Engineer: The target is a TonB C-terminal domain-containing protein from an unclassified Sphingopyxis: MKSGAILMAGMLALMATPGAAQSLAQAPVPKGIPNTWIDIMGAPQEMQDRLIGQRRDIRFTLAVGATGRPTGCTHNGSDALGRDVGALTCEQAMRRARFTPAADAAGNPVAGQWSGRAVWCYGDSCLHR

The starting binder is this nanobody: QVQLQESGGGLVQAGGSLRLSCAASAASISGYVMGWYRQAPGKERAAAAAAASPSNTWAADSVKGRFTISRDNAKNTVYLQMNSLKPEDTAVYYCAAQDPNYIGFAYWGQGTQVTVSS

Folding the sequences together gives this model.
Amino acid sequence: MKSGAILMAGMLALMATPGAAQSLAQAPVPKGIPNTWIDIMGAPQEMQDRLIGQRRDIRFTLAVGATGRPTGCTHNGSDALGRDVGALTCEQAMRRARFTPAADAAGNPVAGQWSGRAVWCYGDSCLHR
Amino acid sequence: QVQLQESGGGLVQAGGSLRLSCAASAASISGYVMGWYRQAPGKERAAAAAAASPSNTWAADSVKGRFTISRDNAKNTVYLQMNSLKPEDTAVYYCAAQDPNYIGFAYWGQGTQVTVSS
């Protein structure tokens, strides 16, 4: 008599919630030396000409897949030149960057993000600020 | 700002060795990530080796085990030791430097030619 229905309802409440999706144990780690990813001198001549007397500091963020390969790139270039050199930064980094992927608390590889800065300049405009 | 000058290129037979030098001036290399790039005829310029510090170095897979980057802070000079050279190593070799807070390389030498004959 008494209340066999409660046992069946309790079993349905054991479904896992998505709290584990927020566990961050390890960010992506660059393989090699990231400086080798960007080559200003490899840009098209047209772009090199536009950079005469100019400087753009580009911050960019790579989405890094569980394989350690970049899967997306965003950048902060905001004027015409900045957008164009930001796009070149992303194109080169997407092609060349490699990572040990991020890991969750159990050590399984997961997607993550990595951010860097690149400076685009020639000659005297390359002075640090 | 740092200024870079390469030397030590030349003609060498396959299987031989060369040591390239990159003399730096106007700043100490100890505050920089240093690199060596190369560009063969008709090919994209590519990184061959880099050093973030004396003990943190990298070499591209195509040269790993054959090329070694090193630095001598007292002489303000970076080296590329190239062993077991192959005809495909024929290229202009460029020294490069960058502040460690940025990626890429902003400071470059003029390049030195290496030709490996078979």

Analyst: All the structures and changes in binding discussed here are predictions, not measurements.

Engineer: Numbering sequentially along each chain, the first mutant is Gln98→Gly in the binder's CDR3, where the glutamine grazes the target's Asn35 and Val119. Does it improve binding?

Analyst: Yes, predicted binding improves, and this becomes the running best. Gly98 only brushes target Asn35, but the backbone of binder Asp99 gains a hydrogen bond to that residue. Removing the side chain may relieve crowding or let the loop bend more favorably.

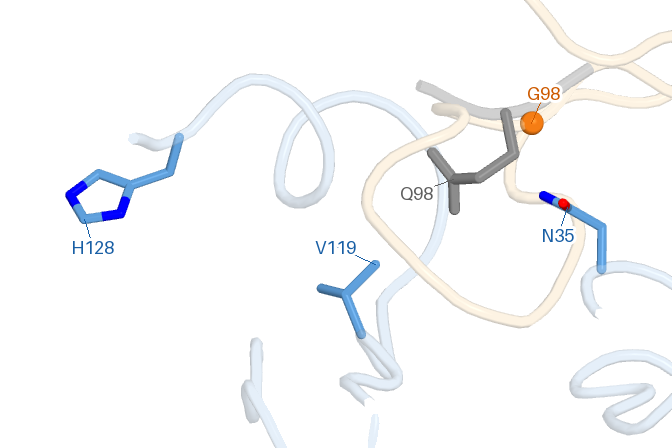
Gln98→Gly, with the old side chain in gray, the new residue in orange, and target Asn35, Val119 and His128 in blue. These views use one predicted model apiece and draw its polar contacts as dashes; the description keeps to bonds found in a majority of the models.

Engineer: Next, CDR3 takes Tyr102→Pro and Ala106→Leu together. The tyrosine lies against target Arg117, Ala118 and Val119, and hydrogen-bonds to Asp57 and, through its backbone, Asn35. The alanine meets target Cys126. Does the binder attach better afterward?

Analyst: Yes, it is predicted to attach better, and both mutations carry forward. Pro102 keeps the packing without those hydrogen bonds, while Leu106 reaches target Val119 as well as Cys126. Binder Ile103 trades packing against target Trp114 and Arg117 for Ala118 and a backbone-to-backbone hydrogen bond with Val119. Binder Arg45 loses its salt bridge to target Asp39. Proline may shape the loop to pair with the target's strand while leucine adds nonpolar contact, but neither can be credited alone.

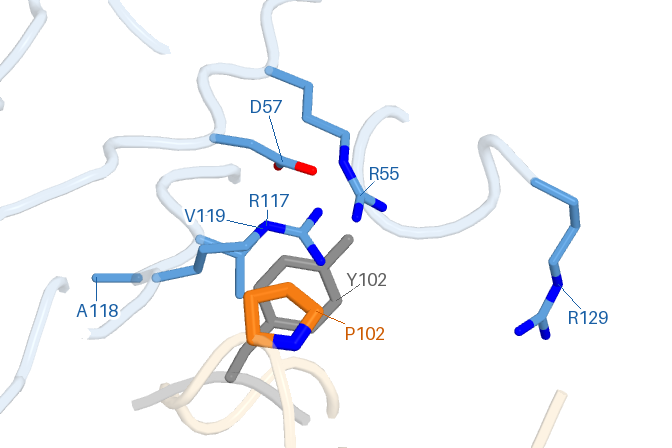
Tyr102→Pro, with target residues including Asp57, Arg117, Ala118 and Val119.

Engineer: Gly104 in CDR3 lightly contacts target Asn35, Ile38 and Val119. True or false: the Gly104→Pro mutant binds less tightly than the running best.

Analyst: False; it is modelled to bind more tightly and becomes the running best. Pro104 nestles against target Ile38, Ile40 and Val119. Binder Arg45 regains its salt bridge, and binder Phe105 and Leu106 pick up target Thr36 and Cys121, respectively. The ring probably covers a hydrophobic patch while steadying the loop.

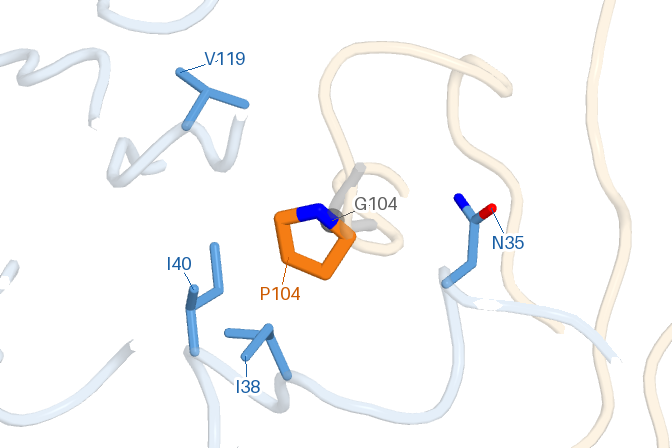
Gly104→Pro, with target Asn35, Ile38, Ile40 and Val119.

Engineer: Its neighbor Phe105 rests on target Asn35 and Thr36. If the binder carried Phe105→Gly, would binding get stronger?

Analyst: No, it is expected to weaken greatly, so phenylalanine stays. The binder sits in a different pose, with the Gly105 backbone hydrogen-bonding to target Asn35. The aromatic ring likely helps seat the binder on this helical stretch.

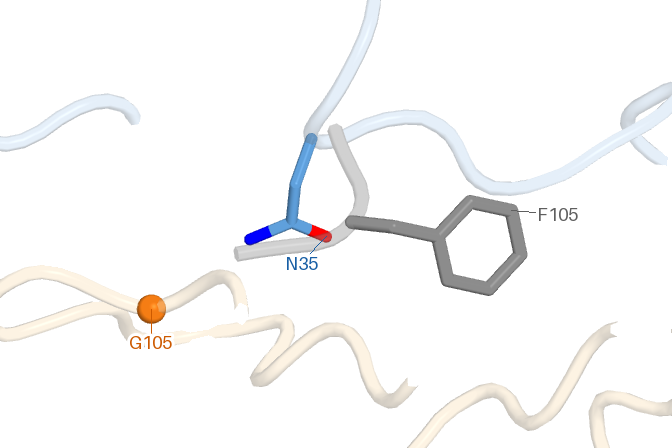
Phe105→Gly beside target Asn35, with the old binder laid onto the new pose.

Engineer: Asp99 in CDR3 hydrogen-bonds to target Asn35 through its backbone. Does Asp99→Tyr sacrifice binding strength?

Analyst: No, predicted strength is preserved, though without a gain the running best stands. Tyr99 keeps the bond and adds contact with target Arg129. A backbone bond can survive a side-chain swap, and the added contact, at the very end of the target chain, may be worth little.

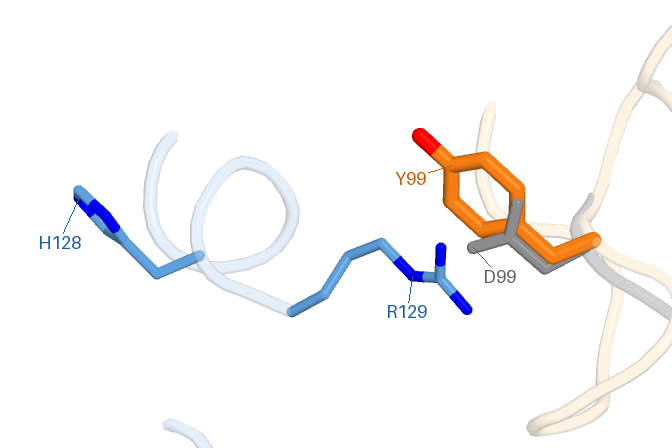
Asp99→Tyr, with target His128 and Arg129.

Engineer: Ser28 in CDR1 has no consistent contact with the target. Would Ser28→Thr be worth keeping for binding purposes?

Analyst: Not especially; computed binding barely changes, and serine stays. Threonine finds no lasting partner either, which is presumably why its extra methyl group matters so little.

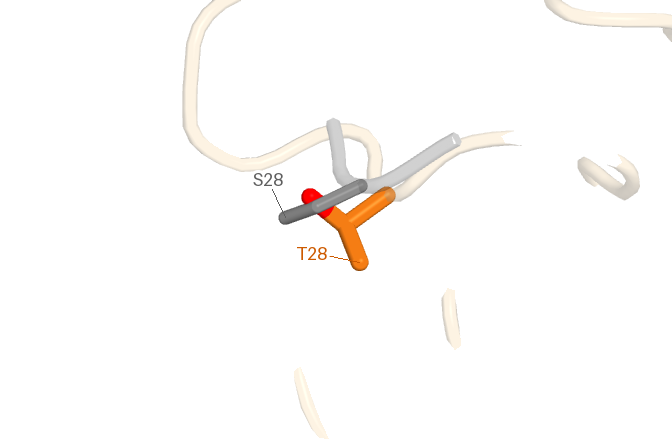
Ser28→Thr, with no target residue close enough to be drawn.

Engineer: Asn56 in CDR2 just skims target Ile33. Does Asn56→Tyr improve binding?

Analyst: No, it's predicted to be roughly neutral and isn't kept. Tyr56 does lean on target Ile33 and hydrogen-bond to the backbone of Gly32. The contacts don't explain why this brings no benefit.

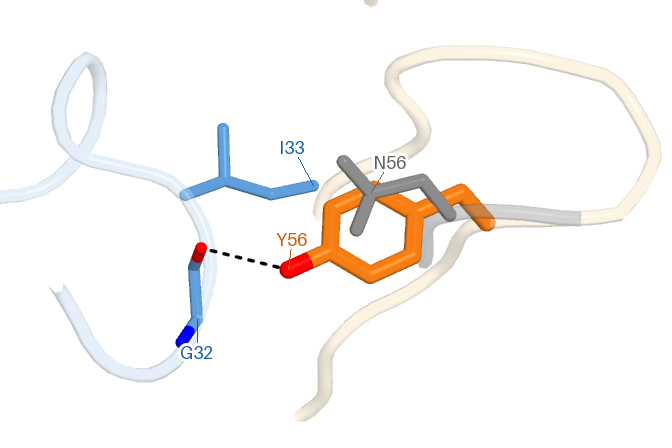
Asn56→Tyr, with target Gly32 and Ile33.

Engineer: Thr57, also in CDR2, makes only glancing contact with target Ile33. After Thr57→Asn, does the binder attach better?

Analyst: No, it is modelled to attach about as before, so threonine remains. Asn57 has the same faint contact, suggesting that neither polar side chain contributes much here.

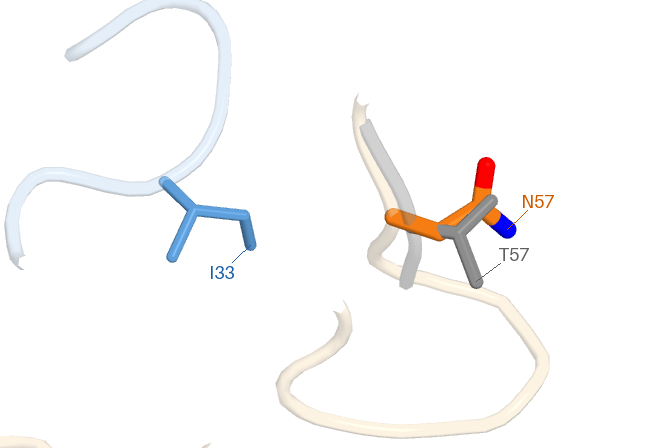
Thr57→Asn, with target Ile33.

Engineer: Back in CDR3, Pro104 sits against target Ile38, Ile40 and Val119. True or false: the Pro104→Met mutant binds less tightly than the running best.

Analyst: True, it is predicted to bind less tightly, and proline stays. Met104 covers the same residues plus target Ala118. However, binder Ile103 loses its packing with Ala118 and its backbone pairing with target Val119, and binder Arg45 loses its salt bridge. Methionine suits the greasy surface but probably cannot hold the loop's shape as proline does.

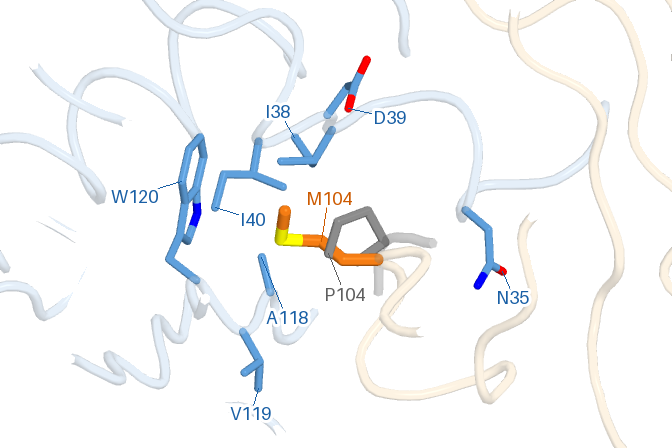
Pro104→Met, with target residues including Ile38, Asp39, Ile40, Ala118 and Val119.

Engineer: Binder Gly98 scarcely reaches target Asn35. With Gly98→Arg, would binding get stronger?

Analyst: No, predicted binding weakens sharply, so glycine is retained. The mutant can't be placed reliably on the target, which leaves its contacts uncertain. A long, charged side chain may simply not fit at this point in CDR3.

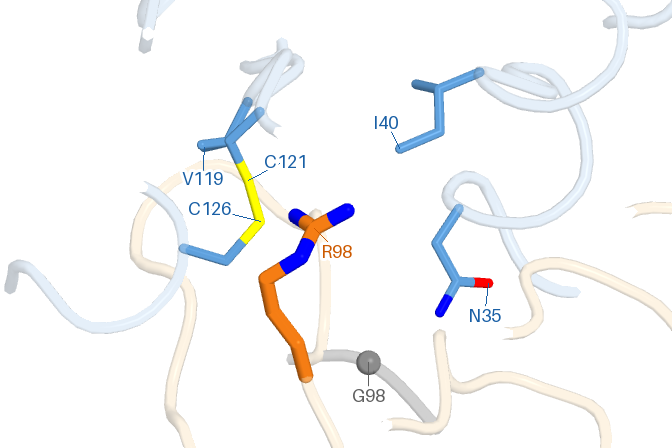
Gly98→Arg, with target Asn35, Ile40, Val119, Cys121 and Cys126.

Engineer: In CDR3, Pro100 grazes target Asn35, and Asn101 grazes target Arg117. Does combining Pro100→Arg with Asn101→Asp sacrifice binding strength?

Analyst: No, computed strength is preserved, but neither mutation carries forward. Arg100 still only brushes target Asn35, while Asp101 forms a salt bridge with target Arg117. That bridge may barely repay the cost of shedding water, or the two mutations may offset each other.

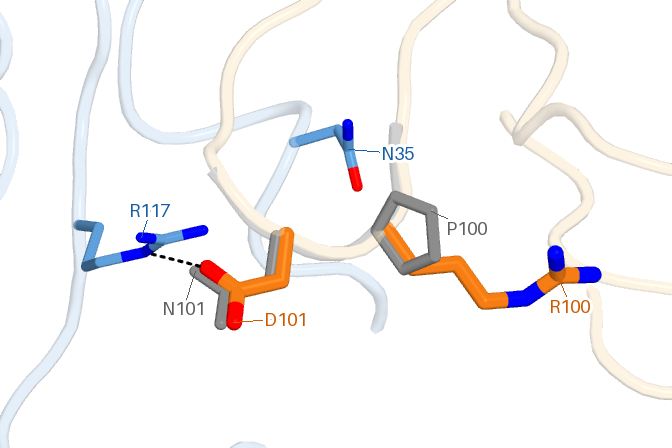
Pro100→Arg and Asn101→Asp, with target Asn35 and Arg117.

Engineer: Pro104→Ile replaces the binder's ring over target Ile38, Ile40 and Val119 with a branched side chain. Would it be worth keeping?

Analyst: No, predicted binding declines steeply. Ile104 gains a backbone hydrogen bond to target Asn35 but retains only Val119 from that patch. Binder Gln1, Pro102 and Phe105 also lose target Leu127, Ala118 and Thr36, respectively. As with methionine, hydrophobicity seems insufficient, and branching near the backbone may distort the loop further.

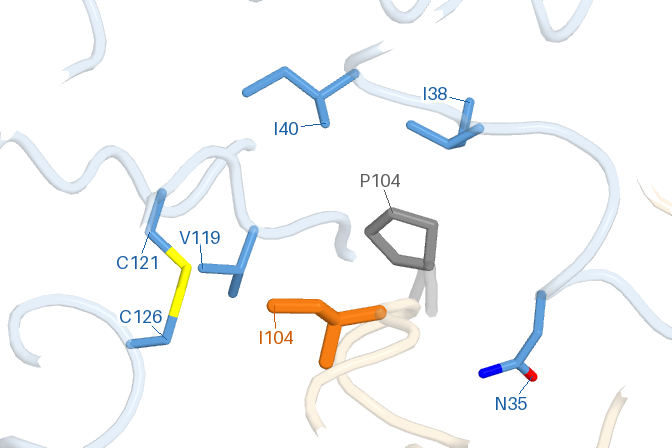
Pro104→Ile, with target residues including Asn35, Ile38, Ile40 and Val119.

Engineer: Gly98→Asn puts a small amide where the binder's glycine hardly meets target Asn35. Does it improve binding?

Analyst: No, it makes modelled binding much worse and is dropped. Asn98 touches target Asn35 just as faintly, and binder Leu106 loses target Cys126. Glutamine, arginine and asparagine all trail glycine, which suggests a need for space or an unusual backbone bend, though the contacts alone don't explain so large a drop.

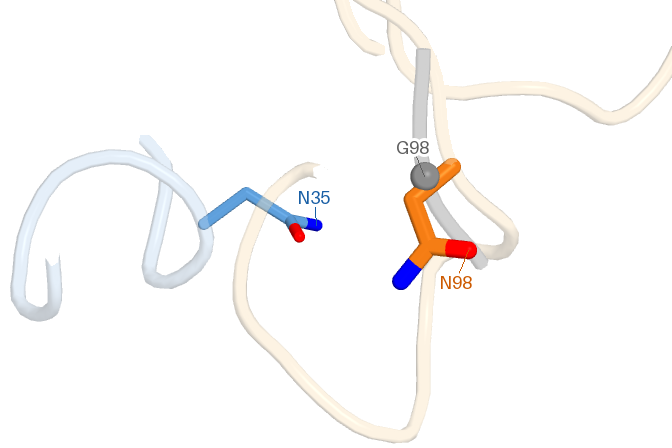
Gly98→Asn, with target Asn35.

Engineer: Returning to CDR2, Asn56 has its slight contact with target Ile33. Could you say whether the binder attaches better after Asn56→Asp?

Analyst: No, it is expected to attach about as before, so asparagine stays. Asp56 likewise skims target Ile33. With tyrosine also neutral, this looks like a tolerant position on the rim of the interface.

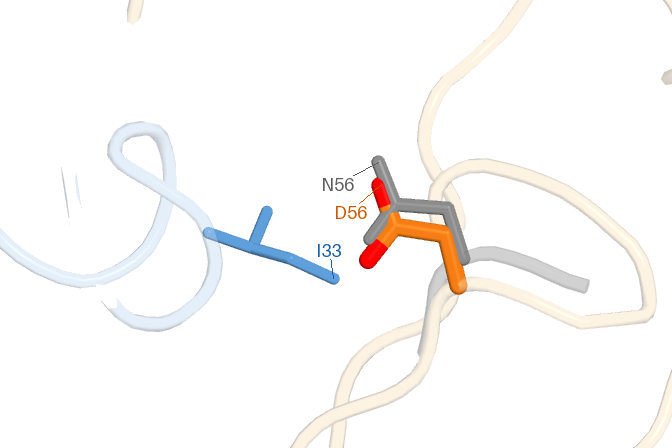
Asn56→Asp, with target Ile33.

Engineer: Pro102 in CDR3 lies along target Arg117, Ala118 and Val119. True or false: the Pro102→Arg mutant binds less tightly than the running best.

Analyst: True, it is predicted to bind far less tightly and is set aside. Arg102 still contacts target Arg117 and Val119, adding a salt bridge to Asp57 and a backbone hydrogen bond to Asn35, but its charge sits near target Arg55 and Arg117. Binder Ile103 gains target Trp37, while binder Pro104 loses target Val119 and binder Leu106 loses target Cys126. Repulsion and a shifted loop probably outweigh the new bonds.

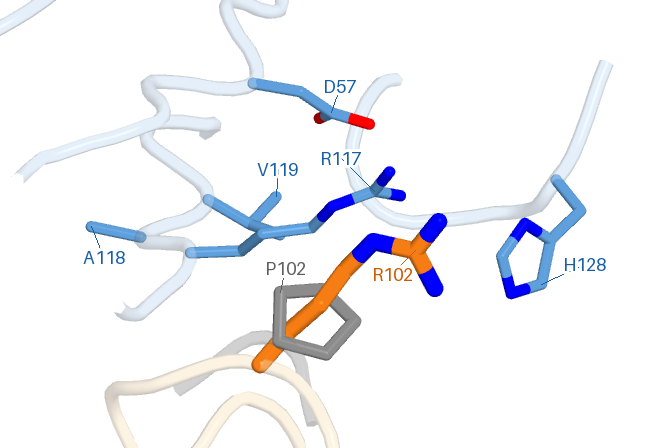
Pro102→Arg, with target Asp57, Arg117, Ala118, Val119 and His128.

Engineer: Binder Asn101 just reaches target Arg117, and binder Pro102 rests on the strand from there to Val119. If the binder carried Asn101→Glu and Pro102→His, would binding get stronger?

Analyst: No, computed binding weakens greatly, and neither is kept. Glu101 only grazes target Arg117. His102 contacts target Arg117 and Val119, and its backbone hydrogen-bonds to Asn35. Binder Pro104 and Leu106 both lose target Val119, and the leucine also loses target Cys126. The resemblance to Pro102→Arg points to the missing proline, but glutamate may share the blame.

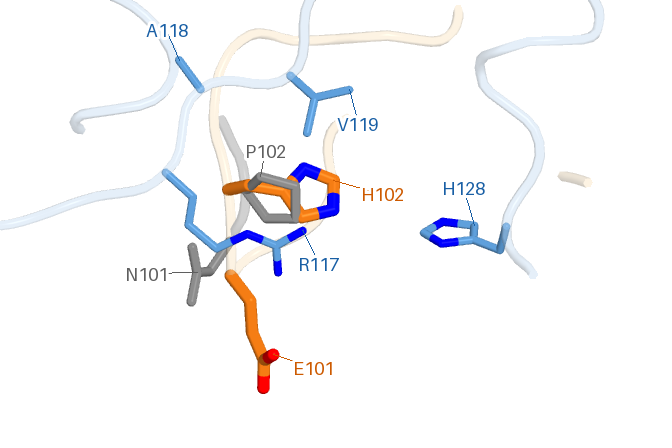
Asn101→Glu and Pro102→His, with target Arg117, Ala118, Val119 and His128.

Engineer: In CDR2, Ala50 touches target Ile33, and Trp58 covers target Gly32, Ile33 and Thr36. Does Ala50→Lys together with Trp58→Asp sacrifice binding strength?

Analyst: Yes, a great deal of predicted strength is sacrificed, so the running best stands. No trustworthy arrangement of the complex emerges, so the new contacts are unknown. Charged groups probably make poor partners for the target's nonpolar Ile33, though the two mutations' effects can't be separated.

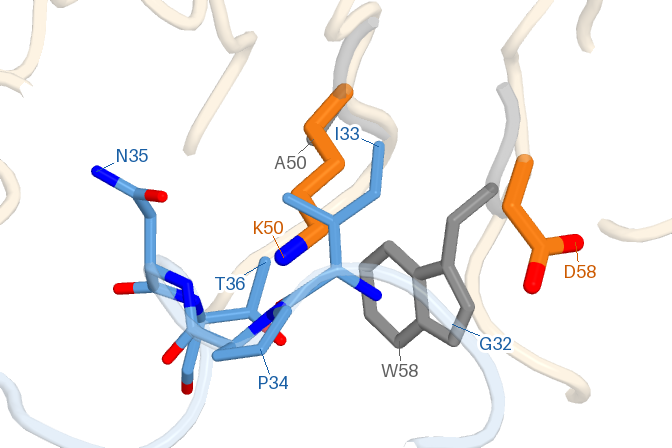
Ala50→Lys and Trp58→Asp, with the mutant laid onto the earlier design's pose beside target Gly32 through Thr36.

Engineer: Leu106 in CDR3 presses against target Val119, Cys121 and Cys126. Would Leu106→Gly be worth adopting?

Analyst: No, modelled binding declines with it. Gly106 keeps only a trace of contact with target Cys126. Binder Pro102 and Pro104 lose target Ala118 and Val119, respectively, although the binder's framework Tyr37 gains target Asp39. Leucine's bulk likely covers this nonpolar surface and helps keep its neighbors seated.

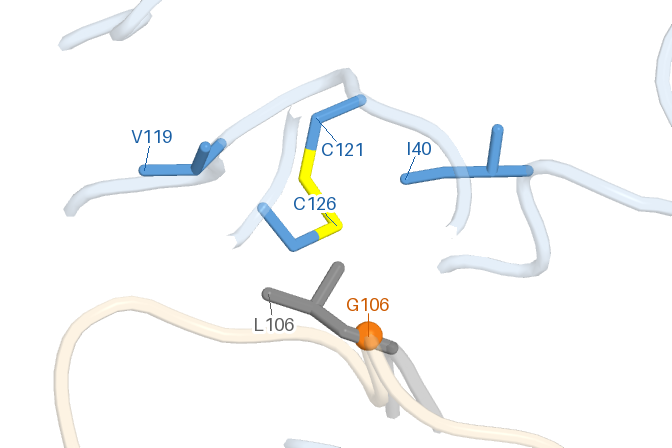
Leu106→Gly, with target Ile40, Val119, Cys121 and Cys126.

Engineer: Which design is best overall?

Analyst: The one carrying Gln98→Gly, Tyr102→Pro, Gly104→Pro and Ala106→Leu. It is predicted to bind far better than the starting binder, with a confidently modelled interface. Its sequence is: QVQLQESGGGLVQAGGSLRLSCAASAASISGYVMGWYRQAPGKERAAAAAAASPSNTWAADSVKGRFTISRDNAKNTVYLQMNSLKPEDTAVYYCAAGDPNPIPFLYWGQGTQVTVSS

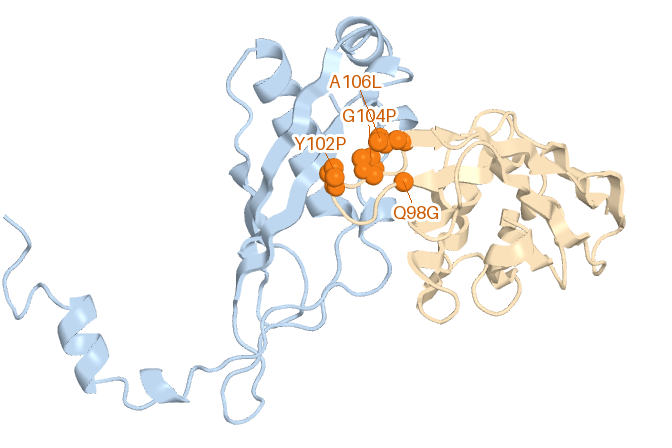
The whole final complex, with the target pale blue, the binder pale orange, and side chains that differ from the start as orange spheres.

Engineer: What does this target want from a binder?

Analyst: The predictions favor a precisely shaped, largely nonpolar CDR3, with glycine at 98 and proline at 102 and 104. Between the prolines, Ile103 pairs its backbone with target Arg117 and Val119. Binder Pro104 covers target Ile38, Ile40 and Val119, an aromatic ring at 105 rests on target Asn35 and Thr36, and leucine at 106 spans target Val119, Cys121 and Cys126.

They also favor keeping CDR2's nonpolar Ala50 and Trp58 around target Ile33. In the framework, Arg45 forms a salt bridge with target Asp39 and joins binder Trp108 against target Met41, though no mutant tests those positions.

The predictions argue against adding a side chain at binder position 98, replacing the proline at 102 or 104, stripping 105 or 106 to glycine, or charging 50 and 58 together. Positions 28, 56, 57 and 99 through 101 tolerate the mutations tried but offer no predicted gain, even where a new hydrogen bond or salt bridge appears. Preserving the fit of the whole loop seems to matter more than adding a contact at its edge.